The target is the plasmid maintenance system killer protein, toxin HigB-1, from Neisseria zoodegmatis.

Target sequence: MIKSFKHKGLAIFFETGNKAGIQANHAEKLKLQLSALNRATSPRDVNAPGWQLHQLSGNLKDHWSIKVNGNWRITFRFNGNDVEVVDYQDYH

Starting nanobody (VHH) binder, numbered sequentially along the chain: EVQLVESGGGLVQAGGSLRLFCAASGFTVSSYRMAWLRQAPGKRREWVALIAIAGYTLYADSVKDRFTISRDNAKNTVSLQMNSLKPEDTAIYFCARYELFREDLWGQGTQVTVSS

A model of the two together, with the target as the first chain:
């Protein structure tokens, strides 16, 4: 289950469906990805085709990344069976 | 029967405080996203505050640092503490239950009127 977000606009979208804090054209993809993260118990549960799941490095080595659209990605970490610090950023 | 009943609304002077209560029946508040929404005259209903299943809280920018949502799992209630009230906060306040990405149940609302 998702326990926390780093991105406020994404948290509002996940909790309410309000799109004001996200790219509106990402809404349908984000619904799929956030729903999958919410039920995921390990990184492999979000290794869907086209999501380009990979582990981050350095001081974020316990974090994972999946592709939304274009250069946008969701990043997160697992704490046991839960997902934490979900973020949403444009990576040039 | 699944039901939400709001209370605690009233007339208050600007700068004052009110506490709203929402009693839930037919379901457990801790199993759902619970929220407060408001609708001012001539405006669309807007979300104000939310408490997630996980326990974290979210606020609209217009009420941040003035309003506090909390839940009492033993009483099966949700409350909204409203401080530093402004005339712009005048609205009907609704307690709501959310499913993923959308609201699916709300009460009849309670009127809050803030006079200058």
């Amino acid at each position: 289950m998702i326990k926390s977000f780093k991105h406020k606009g994404l948290a509002i979208f996940f909790e309410t469906g309000n799109k004001a804090g996200i790219q509106a054209n990402h809404a349908e993809k984000l619904k799929l990805q956030l729903s999958a993260l919410n039920r995921a118990t390990s990184p492999r549960d979000v290794n869907a085709p086209g999501w380009q799941l990979h582990q981050l490095s350095g001081n974020l080595k316990d974090h994972w990344s999946i592709k939304v659209n274009g250069n946008w990605r969701i990043t997160f970490r697992f704490n046991g069976n839960d997902v934490e610090v979900v973020d949403y950023q444009d990576y040039h | 029967e699944v039901q939400l009943v709001e209370s605690g609304g009233g007339l208050v002077q600007a700068g004052g405080s009110l506490r709203l209560f929402c009693a839930a029946s037919g379901f457990t508040v801790s199993s759902y996203r619970m929220a407060w929404l408001r609708q001012a005259p001539g405006k669309r209903r807007e979300w104000v505050a939310l408490i997630a299943i996980a326990g974290y809280t979210l606020y609209a920018d217009s009420v941040k640092d003035r309003f506090t949502i909390s839940r009492d799992n033993a009483k099966n209630t949700v409350s909204l503490q409203m401080n530093s009230l402004k005339p712009e906060d005048t609205a009907i306040y609704f307690c709501a239950r959310y499913e993923l990405f959308r609201e699916d149940l709300w009460g009849q609302g309670t009127q809050v009127t803030v006079s200058s």

Every structure and effect described here comes from computer prediction, and none from measurement.

## Design 1: A54G+L100P

The binder's A54, in CDR2, rests against target K3, and its L100, in CDR3, against target F14. I hope you don't mind my asking, but does A54G+L100P loosen the binder's hold?

Yes, the predicted hold is reduced, and the starting sequence remains the working design. The complex has no reliable pose. Both substitutions alter backbone flexibility, but their effects cannot be separated here.

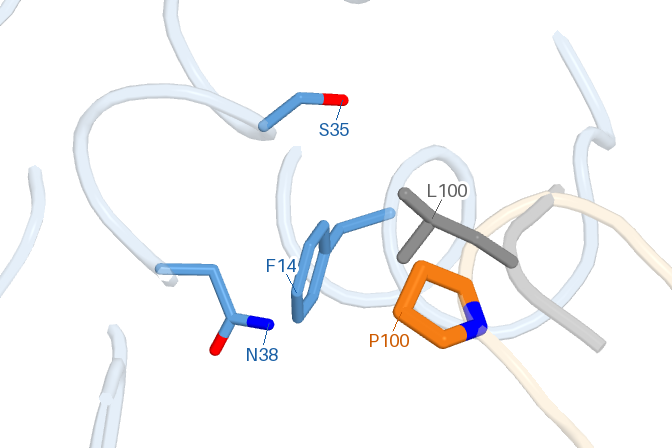
L100P near target F14, S35 and N38, with the old side chain gray, the new one orange and target residues blue. Here and below, any dashes link polar atoms that lie close in one sampled model; the text follows the consensus of the predictions, so the two can differ.

## Design 2: Y56I+Y98R

Binder Y56, in CDR2, lies against target K3, F5 and E15 and hydrogen-bonds to E15, while binder Y98, in CDR3, leans on target T16. Is binding preserved in the Y56I+Y98R variant?

No, predicted binding is reduced, and the placement becomes uncertain. Isoleucine cannot supply tyrosine's hydrogen bond, and arginine replaces a ring with a flexible, charged chain. Either could be responsible.

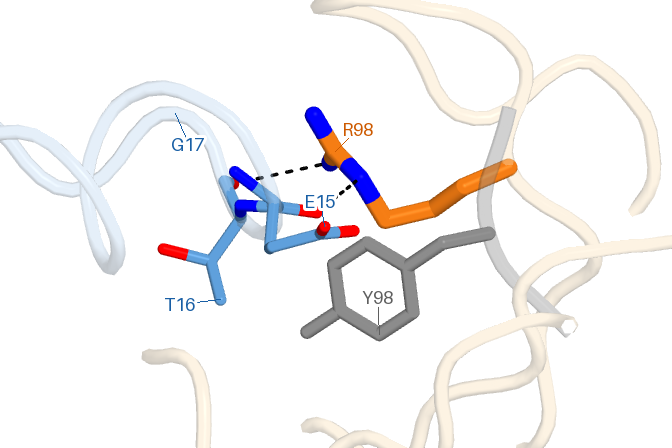
Y98R beside target E15, T16 and G17.

## Design 3: A54G

This substitution removes only the binder's methyl group that meets target K3. Can I order A54G without worrying about losing binding?

No, binding is predicted to drop. G54 keeps no consistent contact with the target. The methyl probably provides useful packing, and its loss may explain some of the decline in design 1.

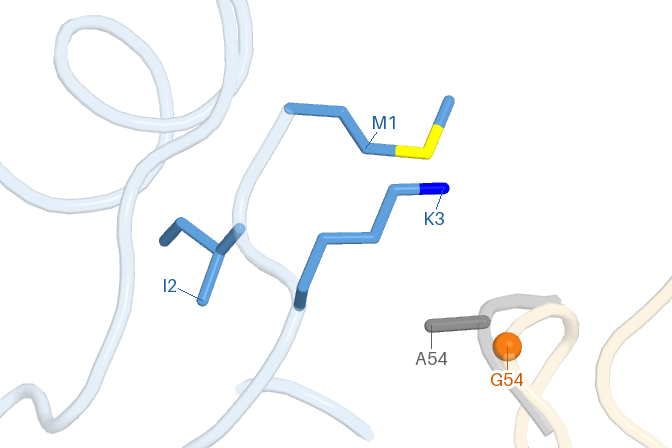
A54G beside target M1, I2 and K3.

## Design 4: A52K

Binder A52, in CDR2, only grazes target E15. Does A52K reduce binding?

Yes, predicted binding falls sharply, and no convincing pose emerges. Lysine could in principle pair with the glutamate, but a long, charged chain may not fit the space an alanine occupies.

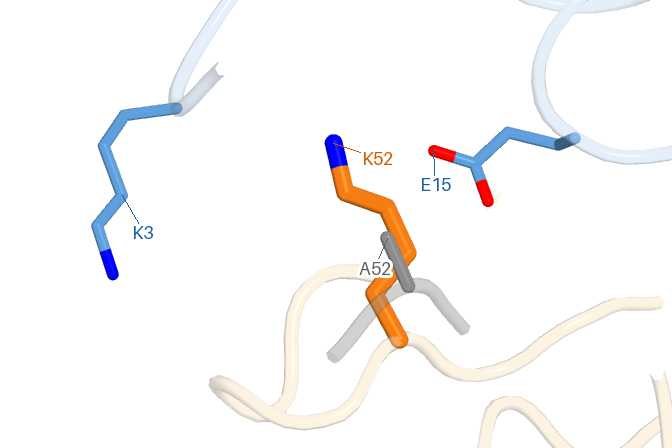
A52K with target K3 and E15.

## Design 5: I53L

The binder's I53, in CDR2, packs against M1 at the target's N-terminus. Would the I53L variant bind more weakly than the working design, or more strongly?

More strongly, the prediction says, and it becomes the working design. L53 only brushes M1, but binder F101, in CDR3, gains backbone-to-backbone hydrogen bonds with target F14 and G17. Moving the side chain's branch point may let the whole binder settle differently, since the local contact does not explain the gain.

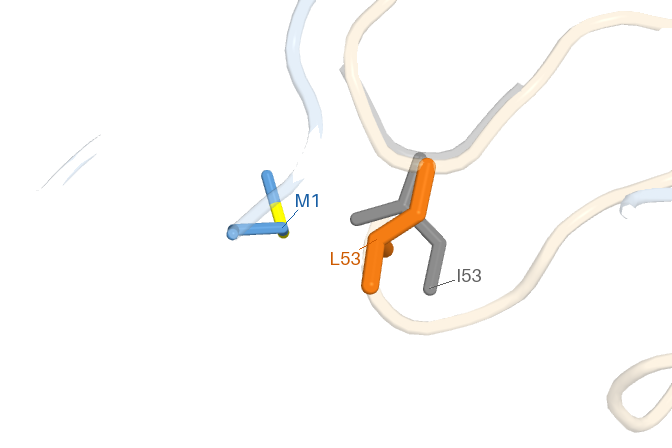
I53L next to target M1.

## Design 6: A54G

With L53 now beside it, binder A54 still touches target K3. May I ask whether A54G weakens the hold in this setting?

Yes, the modelled hold is weaker. Glycine again makes no lasting contact, so the new neighbor apparently does not make up for the missing methyl.

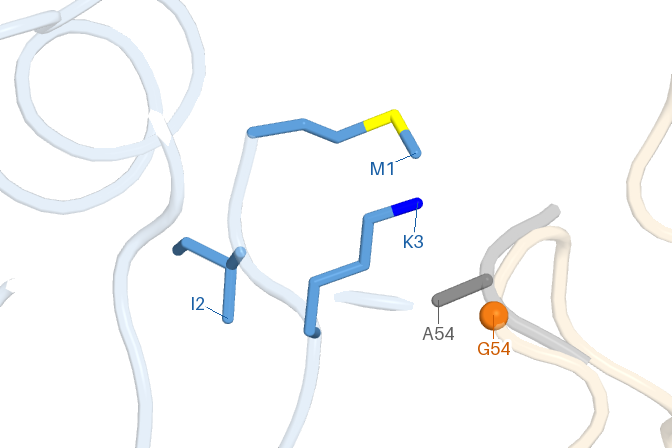
A54G in the L53 binder, with target M1, I2 and K3.

## Design 7: R33Y

Binder R33, in CDR1, forms a salt bridge with target E15. Is binding preserved in the R33Y variant?

No, it is predicted to be greatly reduced, with no dependable pose. The substitution removes a charge and adds a broad, rigid ring. That ring may crowd the binder side chains gathered around E15, though this design alone cannot distinguish the two effects.

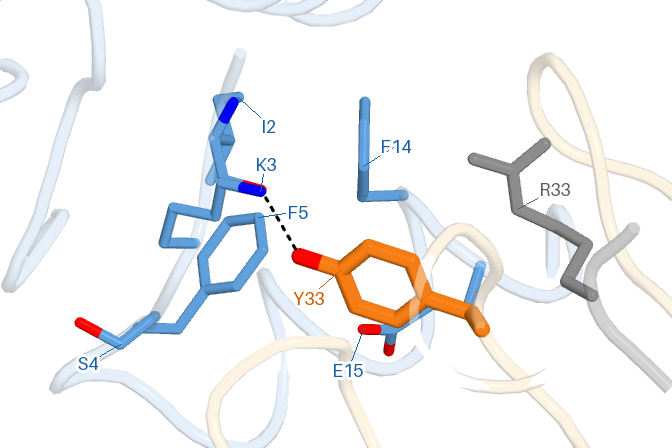
R33Y with target I2, K3, S4, F5, F14 and E15.

## Design 8: E99I

The binder's E99, in CDR3, has only a glancing contact with target E15. Can I order E99I without worrying about losing binding?

Yes, predicted binding holds about steady, and the working design keeps E99. Isoleucine is just as marginal a partner for E15, and binder F101 loses its backbone hydrogen bond to target F14. Position 99 seems to contribute little directly.

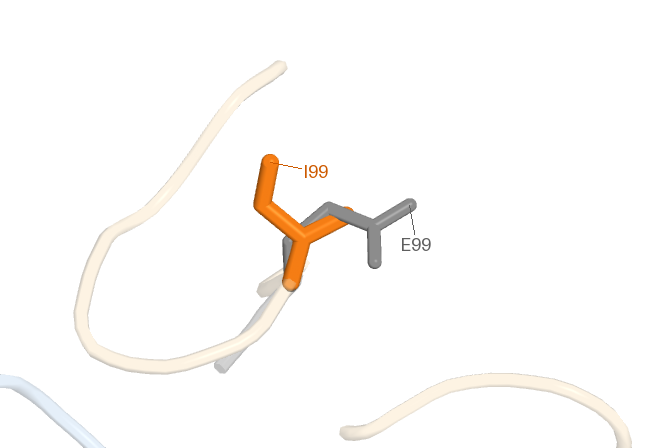
E99I, with no target residue near enough to be drawn.

## Design 9: L100K+F101L

Binder L100 sits against target F14. Binder F101 packs against target F13, F14 and K31, and its backbone bonds to F14 and G17. Does L100K+F101L reduce binding?

Yes, computed binding declines. K100 finds no stable partner, and L101 lies against target E15 and T16 instead, without the backbone bonds. CDR3 seems to lose its hydrophobic grip on the target's phenylalanines, through either substitution or both.

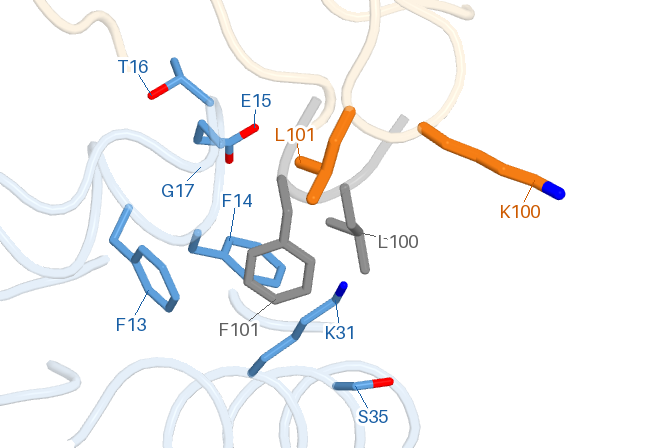
L100K+F101L among target F13, F14, E15, T16, G17, K31 and S35.

## Design 10: Y98F

Binder Y98 rests on target T16, and phenylalanine is the same ring without the hydroxyl. Would the Y98F variant bind more weakly or more strongly?

Probably neither: the predictions are roughly equal, and Y98 stays. F98 still meets T16, suggesting that the hydroxyl is dispensable. Elsewhere, binder A52 replaces binder L58 in packing against target E15, and binder F101 loses its backbone bond to target G17.

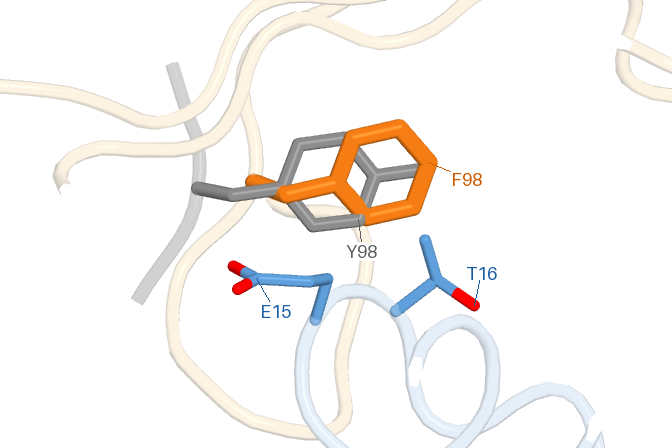
Y98F beside target E15 and T16.

## Design 11: Y56N

In the working design, binder Y56 spans target K3, S4, F5 and E15, and hydrogen-bonds to E15. If you don't mind the question, does Y56N reduce the hold?

Yes, the predicted hold is far weaker, and the binder cannot be placed with confidence. Asparagine can form hydrogen bonds, but probably lacks the reach and flat surface to bridge the target's N-terminal loop and the helix carrying E15.

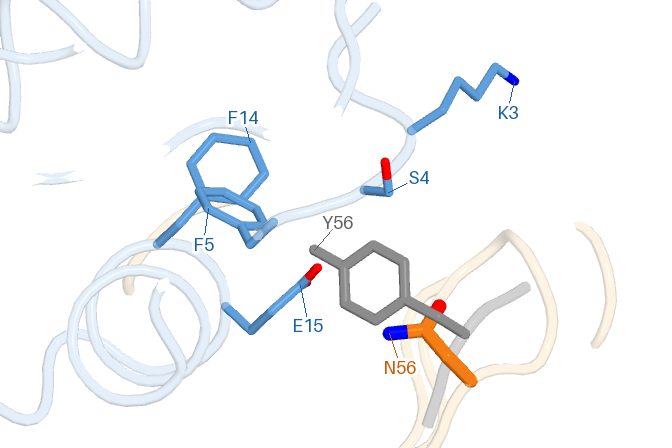
Y56N with target K3, S4, F5, F14 and E15.

## Design 12: L53F+Y56R

Binder L53 lightly touches target M1, while binder Y56 covers target K3, S4, F5 and its hydrogen-bond partner E15. Is binding preserved with L53F+Y56R?

No, predicted binding falls steeply, leaving no trustworthy pose. Arginine might suit E15, but it gives up the ring and brings positive charge near target K3. That fits the other losses involving Y56, although the bulkier F53 could also contribute.

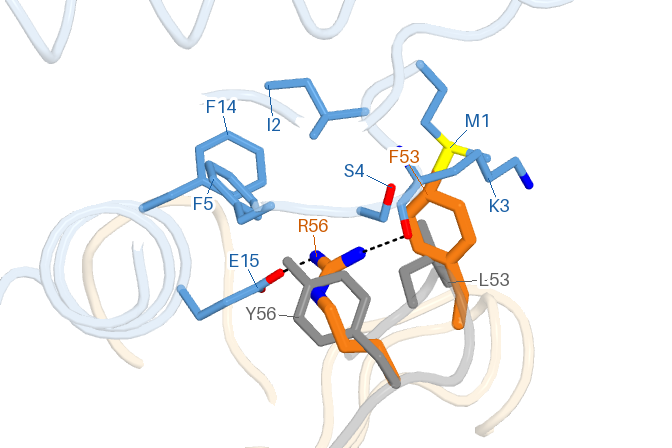
L53F+Y56R with target M1, I2, K3, S4, F5, F14 and E15.

## Design 13: R33S

Binder R33 still makes its salt bridge to target E15, and serine is much shorter and uncharged. Can I order R33S without worrying about losing binding?

Yes, binding is expected to improve greatly, and this becomes the working design. S33 hydrogen-bonds to E15, and binder F101 adds a backbone bond to the same residue, while binder L58 stops packing against it. A small polar group may satisfy the glutamate while allowing a closer fit. In hindsight, R33Y probably suffered more from its bulk than from the lost charge.

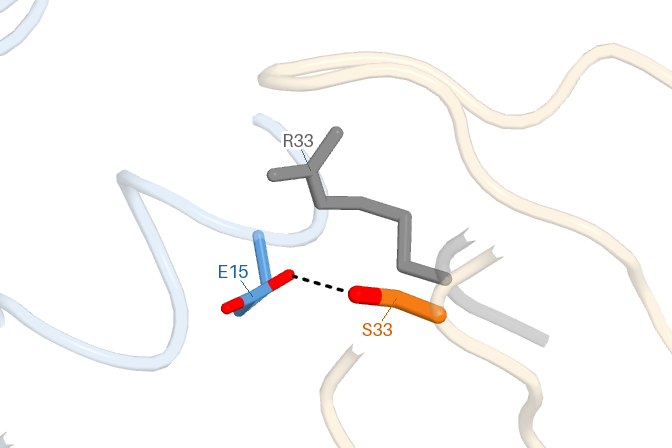
R33S facing target E15.

## Design 14: A54G

The working design now carries S33 and L53, and its A54 still meets target K3. Does A54G reduce binding here?

Yes, predicted binding is reduced. G54 only skims target M1, I2 and K3. The same result in each background points to a need for the methyl's packing, or for alanine's stiffer backbone.

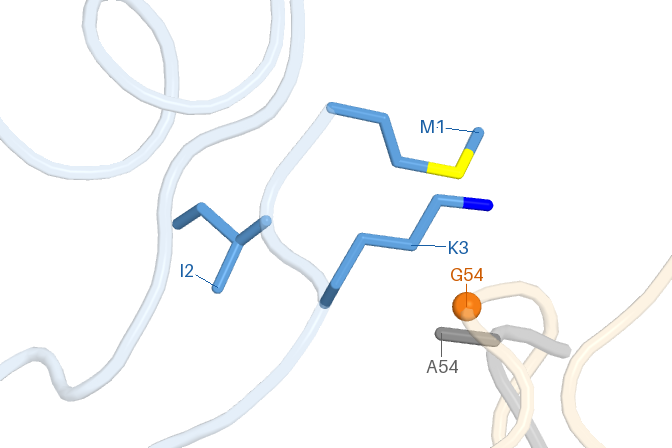
A54G in the binder carrying S33 and L53, near target M1, I2 and K3.

## Design 15: Y98W+L100V

Binder Y98 and L100 lie against target T16 and F14, respectively. Would the Y98W+L100V variant bind more weakly or more strongly?

Much more weakly, by prediction. Both contacts survive, W98 adds a hydrogen bond to the backbone of target E15, and binder L58 returns to E15, but binder F101 loses touch with target L34. The larger ring or the branched valine may shift CDR3, yet the contacts hardly account for so large a drop.

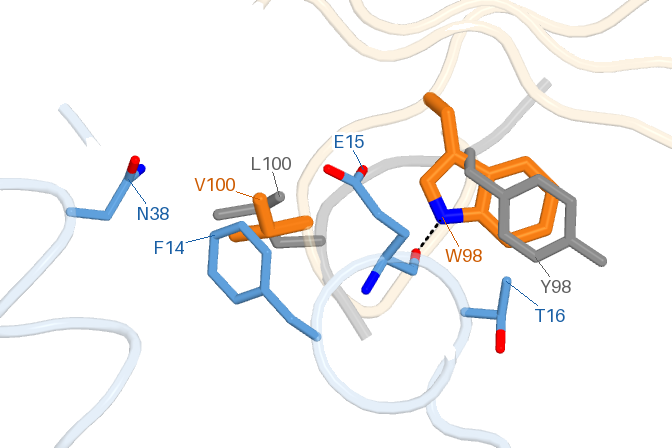
Y98W+L100V with target F14, E15, T16 and N38.

## Design 16: Y98F+F101E

Binder Y98 touches target T16. Binder F101 nestles among target F13, F14, K31 and L34, with backbone bonds to F14, E15 and G17. Might I ask whether Y98F+F101E loosens the hold?

Yes, the computed hold is far looser. F98 keeps T16, but E101 retains only K31, and binder L53 leaves target M1. Since Y98F alone made little difference in an earlier background, the likelier cause is glutamate, whose charge is ill suited to this largely hydrophobic patch.

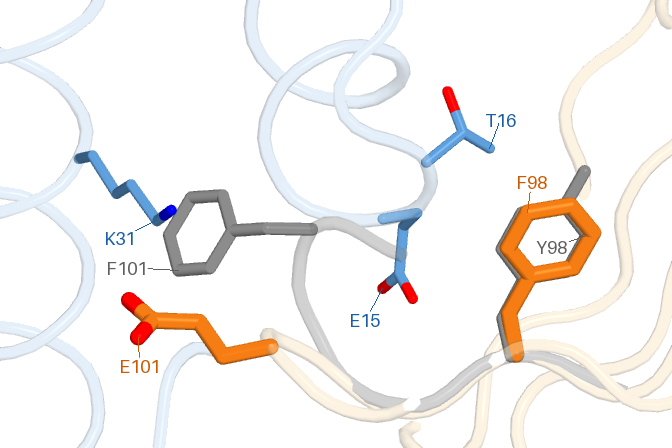
Y98F+F101E near target E15, T16 and K31, with the old binder superimposed on the new pose.

## Design 17: L50F

The binder's L50, at the start of CDR2, packs against target E15. Is binding preserved in the L50F variant?

No, a large loss is predicted, even though F50 touches both E15 and target T16. As at binder positions 33 and 52, there may be too little room for the new side chain. Touching more of the target need not mean fitting it better.

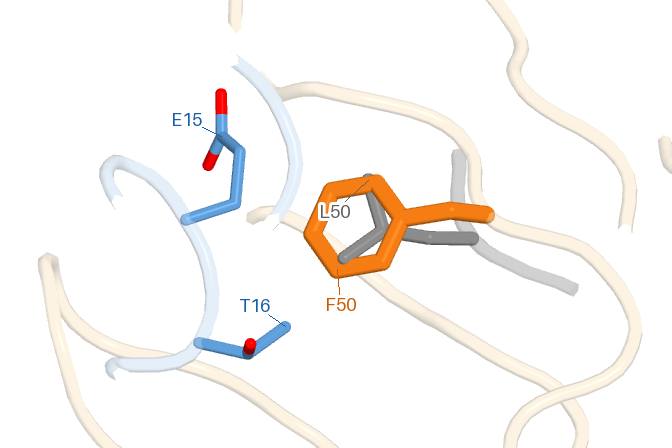
L50F against target E15 and T16.

## Design 18: L100P+R102H

Binder L100 packs against target F14, while binder R102, also in CDR3, just reaches target E15, T16 and G17. Can I order L100P+R102H without worrying about losing binding?

Yes, binding is predicted to improve, and both substitutions enter the working design. P100 keeps the F14 contact, and H102 grazes E15 and T16. Binder Y56 picks up target S4 and binder L58 regains E15, while binder F101 gives up its backbone bond to E15.

Proline may steady CDR3 while still offering a nonpolar surface, but neither substitution is tested alone. L100P also appears in design 1, where the accompanying A54G may have caused the loss.

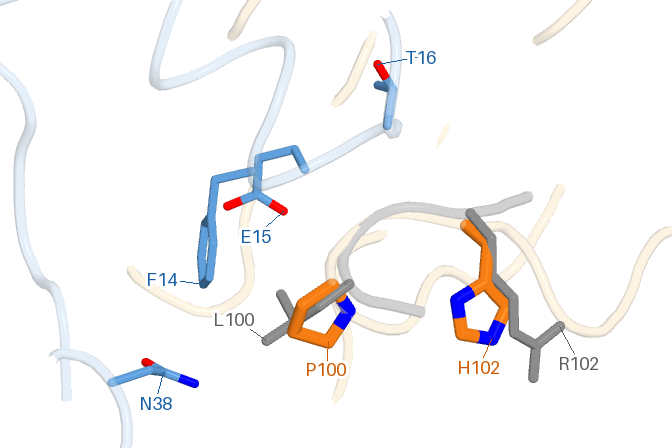
L100P+R102H with target F14, E15, T16 and N38.

## What the target wants from a binder

The best design overall is design 18, which carries R33S+I53L+L100P+R102H. It has a confidently modelled interface and is predicted to bind far better than the starting nanobody.

Final sequence: EVQLVESGGGLVQAGGSLRLFCAASGFTVSSYSMAWLRQAPGKRREWVALIALAGYTLYADSVKDRFTISRDNAKNTVSLQMNSLKPEDTAIYFCARYEPFHEDLWGQGTQVTVSS

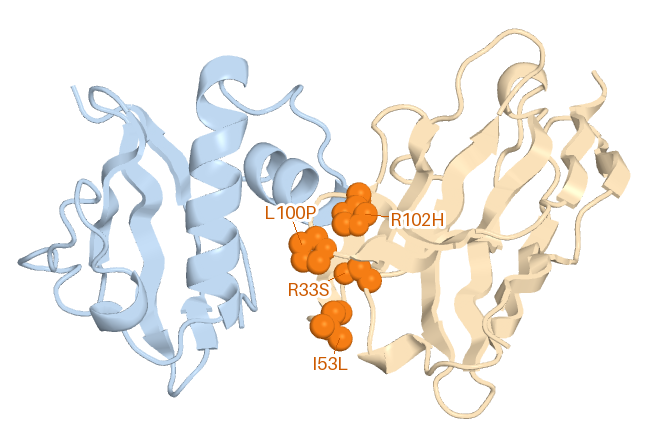
The final complex, with the target pale blue, the binder pale orange and the side chains that differ from the start as orange spheres.

The predictions favor a close fit around target E15, in the helix running from A11 to T16. In the binder, that means a small hydrogen-bonding serine at 33, alanine at 52, leucine at 50, and a tyrosine at 56 that bonds to E15 while covering the target's N-terminal loop. Binder L53 and A54 meet that loop at M1 and K3. Binder W47 and L58 pack against target I12, though neither is varied.

In CDR3, they favor phenylalanine at 101, with its ring against target F13, F14, K31 and L34 and its backbone bonded to F14 and G17. Tyrosine or phenylalanine suits 98, over target T16. Leucine at 100 covers F14, and proline with H102 does better, while 99 accepts glutamate or isoleucine.

The predictions argue against aromatic rings at binder positions 33 and 50, lysine at 52, glycine at 54, replacing Y56 or F101, and combining W98 with V100. Around E15, shape and hydrogen bonding appear to matter more than an opposing charge.